# Fitting a minibinder to a bacterial BON domain

How can a small protein cover an exposed aromatic ring while also satisfying the charged and polar groups around it? This site on a bacterial BON domain-containing protein poses that problem, with a phenylalanine and a methionine lying among lysines, an arginine and several amides.

Target sequence: MDQKENQTDLKITQQIRQSVMADGSLSFTAKNVKIITAGGKVTLRGPVKTDAERSAIEAAARKVAGVSQVDNQIEVKK

Starting binder, 68 residues: DKEKYKEIALDLLSAANYFEEIAEHSSSEKLKVLLQEYINRLSKFAKEGGFDDDEKEEILEIIRSFRQ

Folding the sequences together gives this model.
Amino acid sequence: MDQKENQTDLKITQQIRQSVMADGSLSFTAKNVKIITAGGKVTLRGPVKTDAERSAIEAAARKVAGVSQVDNQIEVKK
Amino acid sequence: DKEKYKEIALDLLSAANYFEEIAEHSSSEKLKVLLQEYINRLSKFAKEGGFDDDEKEEILEIIRSFRQ
């Protein structure tokens, strides 16, 4: 399945994006996370600087209504 | 001064990611053009802003991720 989203999925992506951009503890790198939502399943990709950032982004995704599954593919870059 | 540049960079990064997410949903060529305009402005701020070396490298790597 490609990364296309329906309107409900787009709203989920944007709510996660809003939460990530509002988190002042996240680095510029972490705020560039790729967020793909399809059918309520959220895939997170891209580098972050720490395990704490990876966990914070997953938590932000899980808090959004309509998210049924989070596939956290974020990599910690040293 | 530095806080102003950081705030602007964060706004540009936010806009770029929002436009990318919308553009992938709608296949809009206009949004892809707007995305690149925001990335070009972010590149200018990376060169002119008072960012430390680590932040500057983060921003440059982000720019590369959008430019392929």
């Amino acid at each position: 399945m490609d990364q296309k989203e329906n309107q409900t999925d787009l709203k989920i992506t944007q709510q996660i994006r809003q939460s990530v951009m509002a988190d002042g503890s996240l680095s510029f790198t972490a705020k560039n996370v790729k967020i793909i939502t399809a059918g309520g399943k959220v895939t997170l990709r891209g580098p972050v600087k720490t395990d704490a950032e990876r966990s914070a982004i997953e938590a932000a995704a899980r808090k959004v209504a309509g998210v049924s599954q989070v596939d956290n593919q974020i990599e910690v870059k040293k | 001064d530095k806080e102003k540049y950081k705030e602007i960079a964060l706004d540009l990064l936010s806009a770029a990611n929002y436009f990318e997410e919308i553009a992938e949903h709608s296949s809009s060529e206009k949004l892809k053009v707007l995305l690149q305009e925001y990335i070009n402005r972010l590149s200018k701020f990376a060169k002119e802003g008072g960012f430390d070396d680590d932040e500057k490298e983060e921003i440059l790597e982000i720019i590369r991720s959008f430019r392929q």

All structures and binding effects here are computed and would need confirming by experiment. Each design is made from, and compared with, the best so far, called the incumbent. Residues belong to the binder unless marked as the target's.

## 1. Which way does E58Q move predicted binding?

E58, in helix 3, forms a salt bridge with target K49 and hydrogen bonds with target T29 and the backbone of target F28 and T29. Predicted binding falls sharply, and no reliable pose emerges. Glutamine has a similar shape but no charge, so this network probably needs the carboxylate.

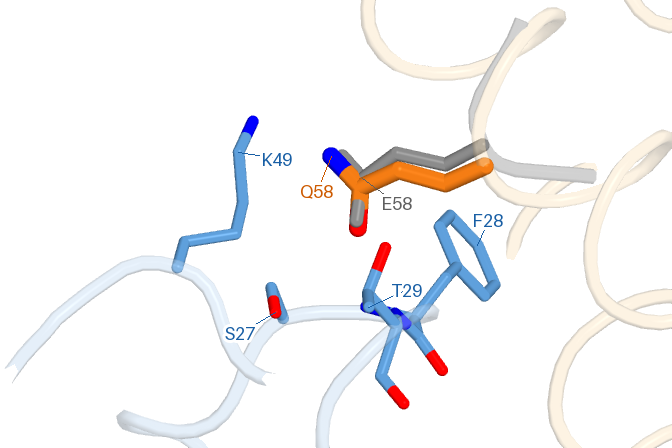
E58Q beside target F28, T29 and K49, with the old side chain gray, the new one orange and target residues blue. Here and below, any dashes link polar atoms that lie close in one sampled model; only those that persist from model to model count as bonds in the text.

## 2. What is the predicted outcome of A9M?

A9, in helix 1, rests against target F28. A large reduction is predicted, with no dependable placement of the binder. The space beside the ring probably suits a methyl group but cannot hold methionine.

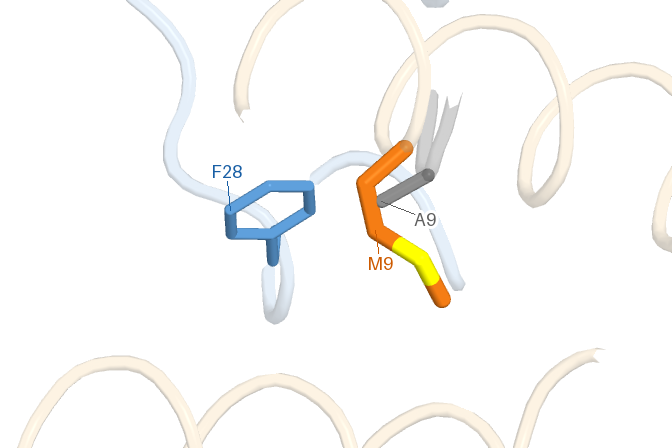
A9M beside target F28.

## 3. Is I62F likely to harm binding?

I62, in helix 3, touches target F28 and N32. Yes, severe harm is predicted, and the model cannot settle on a complex. A rigid ring may fit poorly where a compact, branched side chain sits.

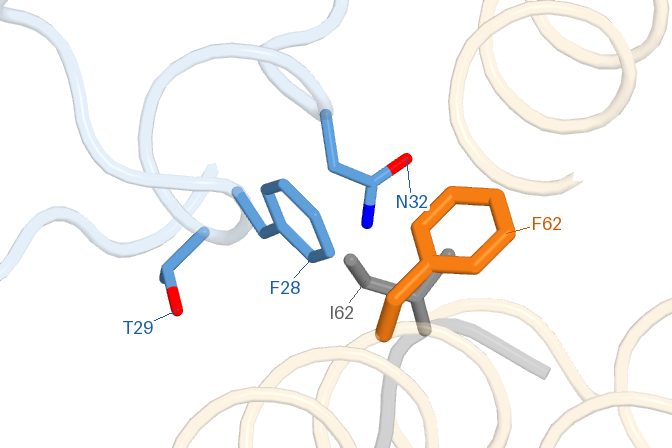
I62F near target F28, T29 and N32.

## 4. In which direction does L10F+E58K shift binding?

L10, in helix 1, lies against target F28 and K31, while E58 pairs with target K49. The prediction goes steeply downward, leaving no trustworthy pose. K58 would face another positive charge, and removing the acid was already costly in design 1. The effect of F10 cannot be separated out.

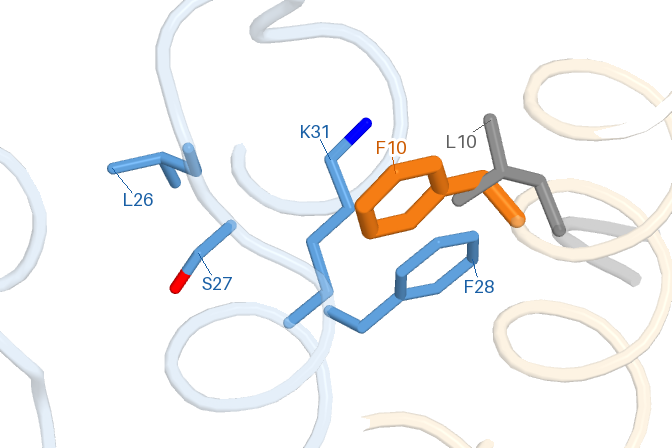
L10F near target F28 and K31.

## 5. What does I59L do to modelled binding?

I59, in helix 3, is another neighbor of target F28. An improvement is predicted, and this becomes the incumbent. L59 touches the same ring, so the contacts do not explain the gain. Leucine's different branching or greater preference for helices may help.

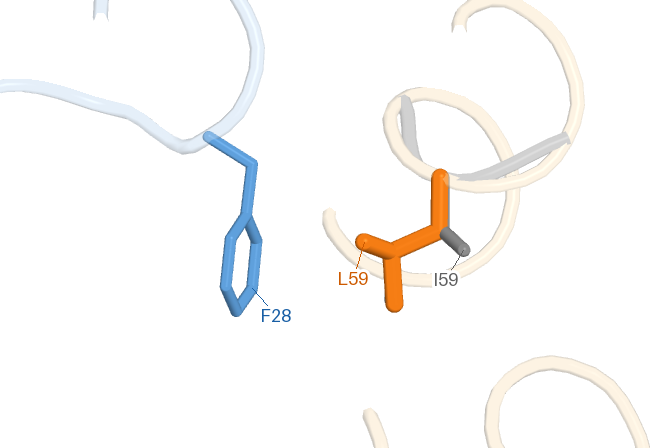
I59L beside target F28.

## 6. Is E20V expected to hurt?

E20, in helix 1, forms a salt bridge with target K34. Yes, predicted binding weakens. V20 still touches the lysine but cannot pair with its charge, the likely cost. E21 gains contact with target I35, while Y18 and E21 lose packing against target R17.

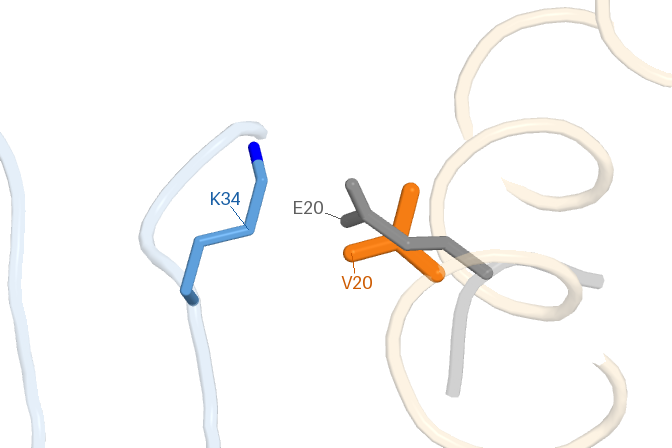
E20V beside target K34.

## 7. Does S14G+S26N+D54E send binding up or down?

In helix 1, S14 touches target M21. Neither S26 nor D54, in helix 3, has a lasting target contact. Predicted binding goes up, and all three edits are kept. E54 now forms a salt bridge with target K49, plausibly through its longer reach. G14 only grazes target M21, L13 loses contact with it, and N26 makes no regular contact. No single edit can be credited.

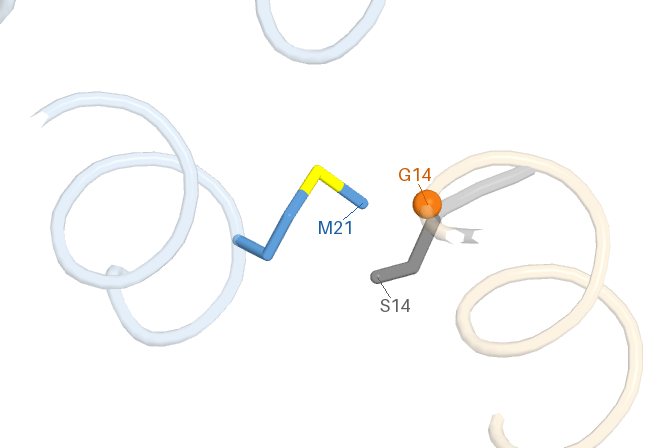
S14G beside target M21.

## 8. What outcome is computed for L59M?

L59 sits against target F28. A large reduction is computed. M59 still reaches the ring, and S65 gains a hydrogen bond to target K34, but F51 leaves target F28, L10 leaves target K31, and the E54 salt bridge disappears. The longer, unbranched chain may unsettle its neighbors.

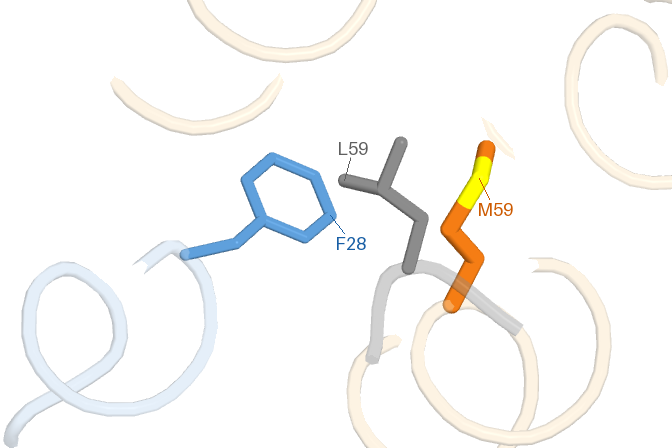
L59M beside target F28.

## 9. Is Y18H+F66L likely to be harmful?

Y18, in helix 1, touches target Q14, and F66, in helix 3, brushes target N32 and K34. Yes, the predicted harm is large. The new residues keep those contacts, and I62 gains one with target T29, but F51 loses target F28 and E54 loses its salt bridge. This suggests an indirect shift, with neither edit singled out.

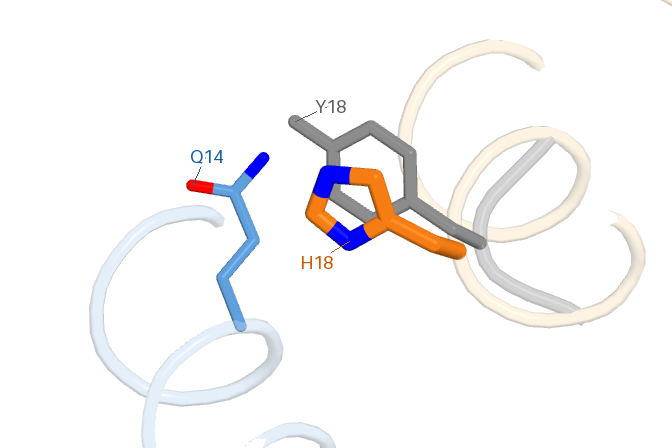
Y18H beside target Q14.

## 10. Which way does L10F+E21Q+E55R+E61A move binding?

L10 contacts target F28 and K31, and E21 touches target T13 and pairs with target R17. E55 lies on target F28, and E61 skims target K77. Predicted binding drops steeply, with no credible arrangement of the chains. Removing three acids and adding an arginine probably suits this lysine- and arginine-bearing site badly, though F10 may also crowd it.

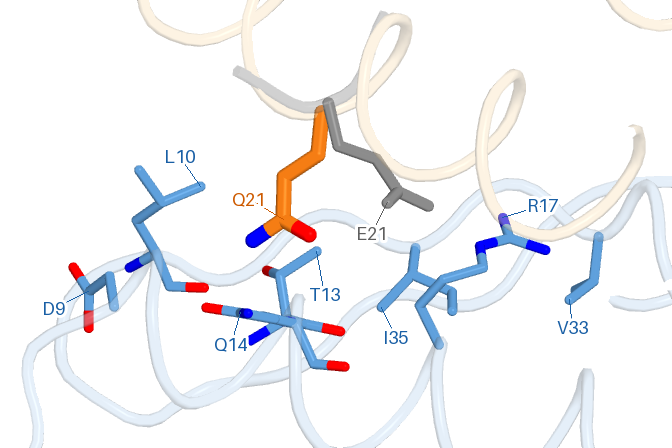
E21Q near target T13, R17 and I35.

## 11. What is the binding outcome of Y5N+I22E+L31A+S65D?

I22 touches target L10, and S65, in helix 3, grazes target N32. Y5 and L31 have no persistent target contacts. An improvement is predicted, and all four edits carry forward. D65 forms a salt bridge with target K34, L13 regains target M21, and E22 retains only slight contact with target L10. The new charge pair is a plausible contributor but is not tested alone.

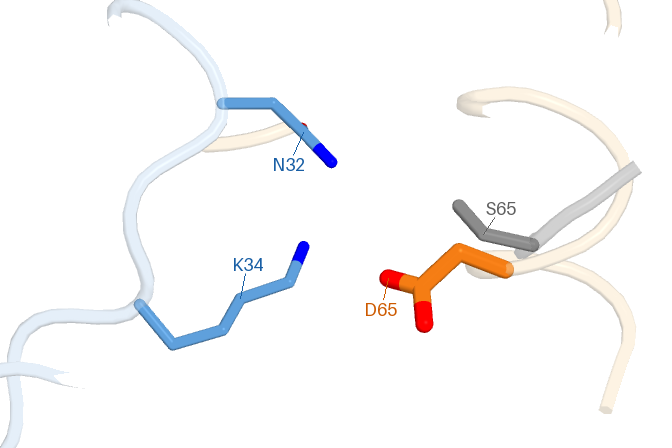
S65D near target N32 and K34.

## 12. Should N17L+E20D+H25N+N26H harm binding?

Along helix 1, N17 hydrogen-bonds to target R17 and N32, and E20 pairs with target K34. H25 hydrogen-bonds to target N6 and touches target D9 and L10, while N26 brushes the same region. Yes, substantial harm is predicted. D20 keeps its salt bridge and H26 touches target L10, but the hydrogen bonds at 17 and 25 vanish. L13 loses target K31 and N32, and D65 loses its bridge. These losses may add up.

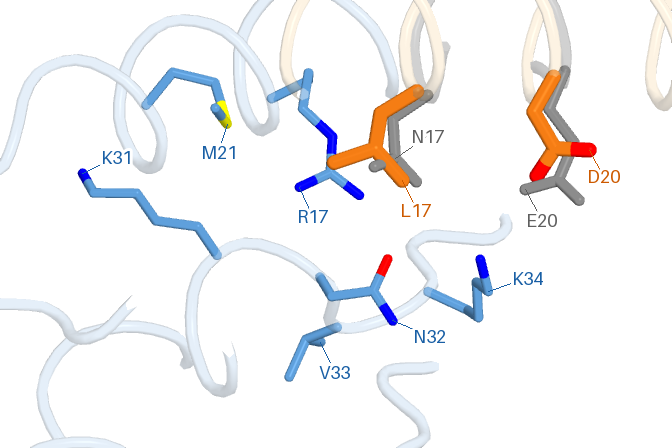
N17L and E20D near target R17, N32 and K34.

## 13. In which direction does I62M shift binding?

I62 contacts target F28 and N32. The predicted shift is strongly downward. M62 keeps both contacts, but E55 loses target F28, L13 loses target M21, and the E54 salt bridge breaks. Together with I62F, this suggests that shape matters here beyond hydrophobicity.

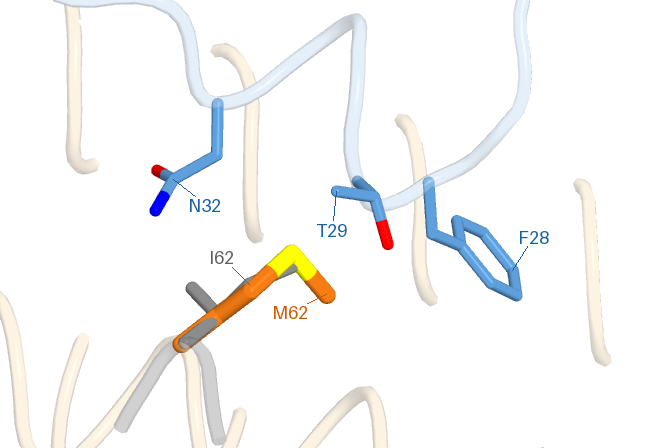
I62M near target F28, T29 and N32.

## 14. What is predicted for N17L+K30R+E55D?

N17 hydrogen-bonds to target R17 and N32, E55 touches target F28, and K30, in helix 2, has no regular target partner. No meaningful shift is predicted, so the incumbent stays. L17 lies against target R17 without hydrogen bonds, D55 still meets the ring, and L13 again loses target K31 and N32. Unless the other edits compensate, N17L alone is unlikely to explain design 12.

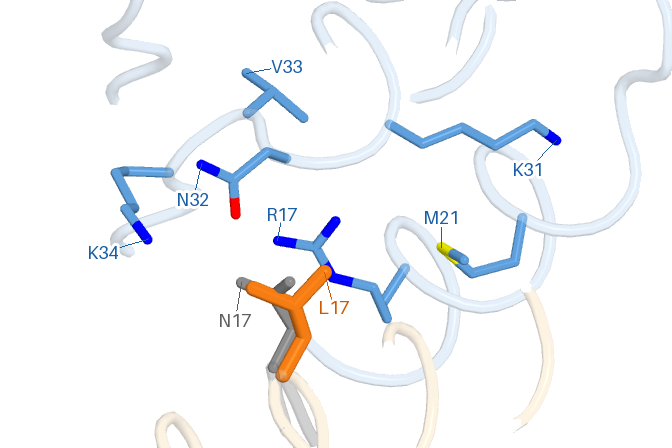
N17L near target R17, K31 and N32.

## 15. Is Y18T likely to hurt?

In this incumbent, Y18 touches target Q14 and R17 and hydrogen-bonds to the backbone of target Q14 and Q18. No, it is predicted to be neutral, and it is not kept. T18 merely grazes target R17, while N17 gains a hydrogen bond to target K34. The tyrosine's contacts appear dispensable.

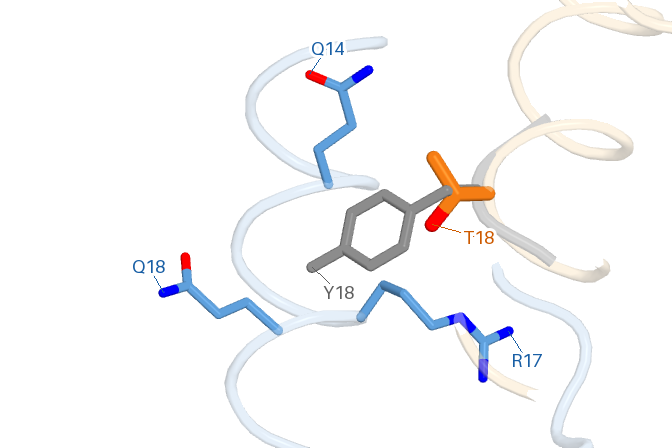
Y18T near target Q14, R17 and Q18.

## 16. Which way does L10T+Y18H move binding?

L10 rests on target F28 and K31, and Y18 on target Q14 and R17. Predicted binding moves upward, making this the incumbent. T10 keeps only target K31, H18 keeps only target Q14, and N17 gains a hydrogen bond to target K34. Smaller side chains may let helix 1 settle better. Y18H also appears in design 9, so its effect may depend on context.

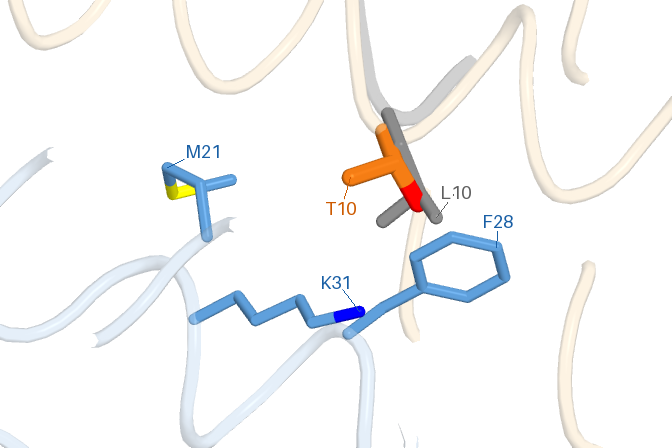
L10T near target M21, F28 and K31.

## 17. What outcome follows K6N+L13T+E22L+E55Y?

K6 and E55 flank target F28, L13 spans target M21, K31 and N32, and E22 brushes target L10. A large reduction is predicted, and the binder finds no convincing position. Shortening L13 may remove central hydrophobic packing, but the changes around the ring could equally be responsible.

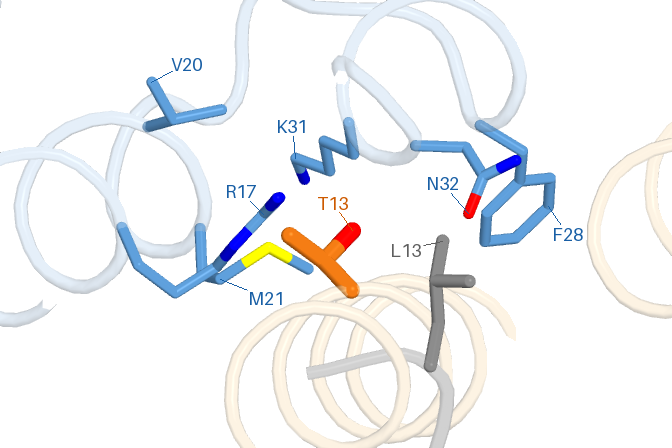
L13T near target M21, K31 and N32.

## 18. Is F66L likely to be harmful?

F66 makes only glancing contact with target N32 and K34. No, the prediction is neutral, and the incumbent stands. L66 is just as peripheral, which probably explains the tolerance. D65 gains a hydrogen bond to target N32, while those from N17 to target K34 and from E58 to the target F28 backbone are lost.

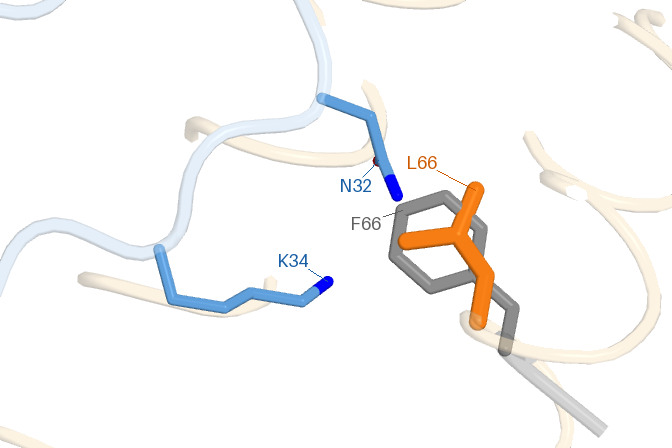
F66L near target N32 and K34.

## 19. Does K6I+T10I+E55V+I62E send binding up or down?

K6, E55 and I62 all touch target F28, I62 also meets target N32, and T10 lies against target K31. Predicted binding goes far down, and no pose can be trusted. A charge at position 62, which has resisted other substitutions, is a plausible cause, although the edits are not separated.

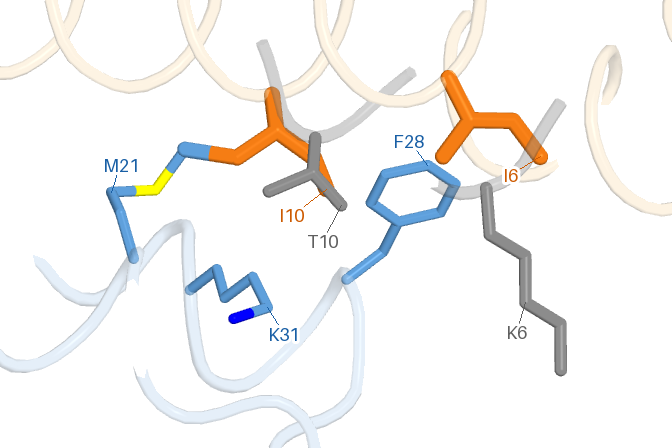
T10I and K6I near target M21, F28 and K31.

## What does this target want from a binder?

The best overall is design 16, which accumulates the edits of designs 5, 7, 11 and 16. It is predicted to bind far better than the start, with a confidently modelled interface.

Final binder: DKEKNKEIATDLLGAANHFEEEAEHNSSEKAKVLLQEYINRLSKFAKEGGFDDEEKEELLEIIRDFRQ

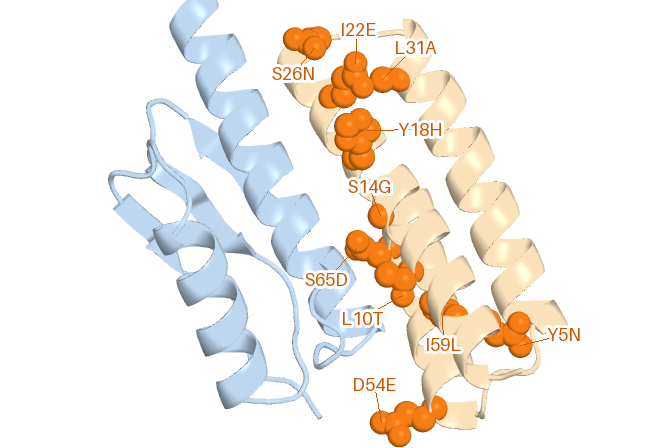
The final complex, with the target pale blue, the binder pale orange and side chains that differ from the start as orange spheres.

The predictions favor a closely fitted enclosure for target F28, formed by K6, A9, F51, E55, E58, L59 and I62. Single edits support a small residue at 9, leucine at 59 and isoleucine at 62. Nearby, L13 covers target M21, K31 and N32, and H25 meets the target's first helix, though neither is tested alone.

They also favor acids facing the target's positive charges: E58 and E54 at target K49, E20 and D65 at target K34, and E21 at target R17. The evidence is most direct for E58 and E20, while the others rest on combined edits. Positions 18 and 66, and perhaps 17, allow more freedom.

The changes to avoid, by these predictions, are removing those acids and placing methionine at 9, 59 or 62 or phenylalanine at 62.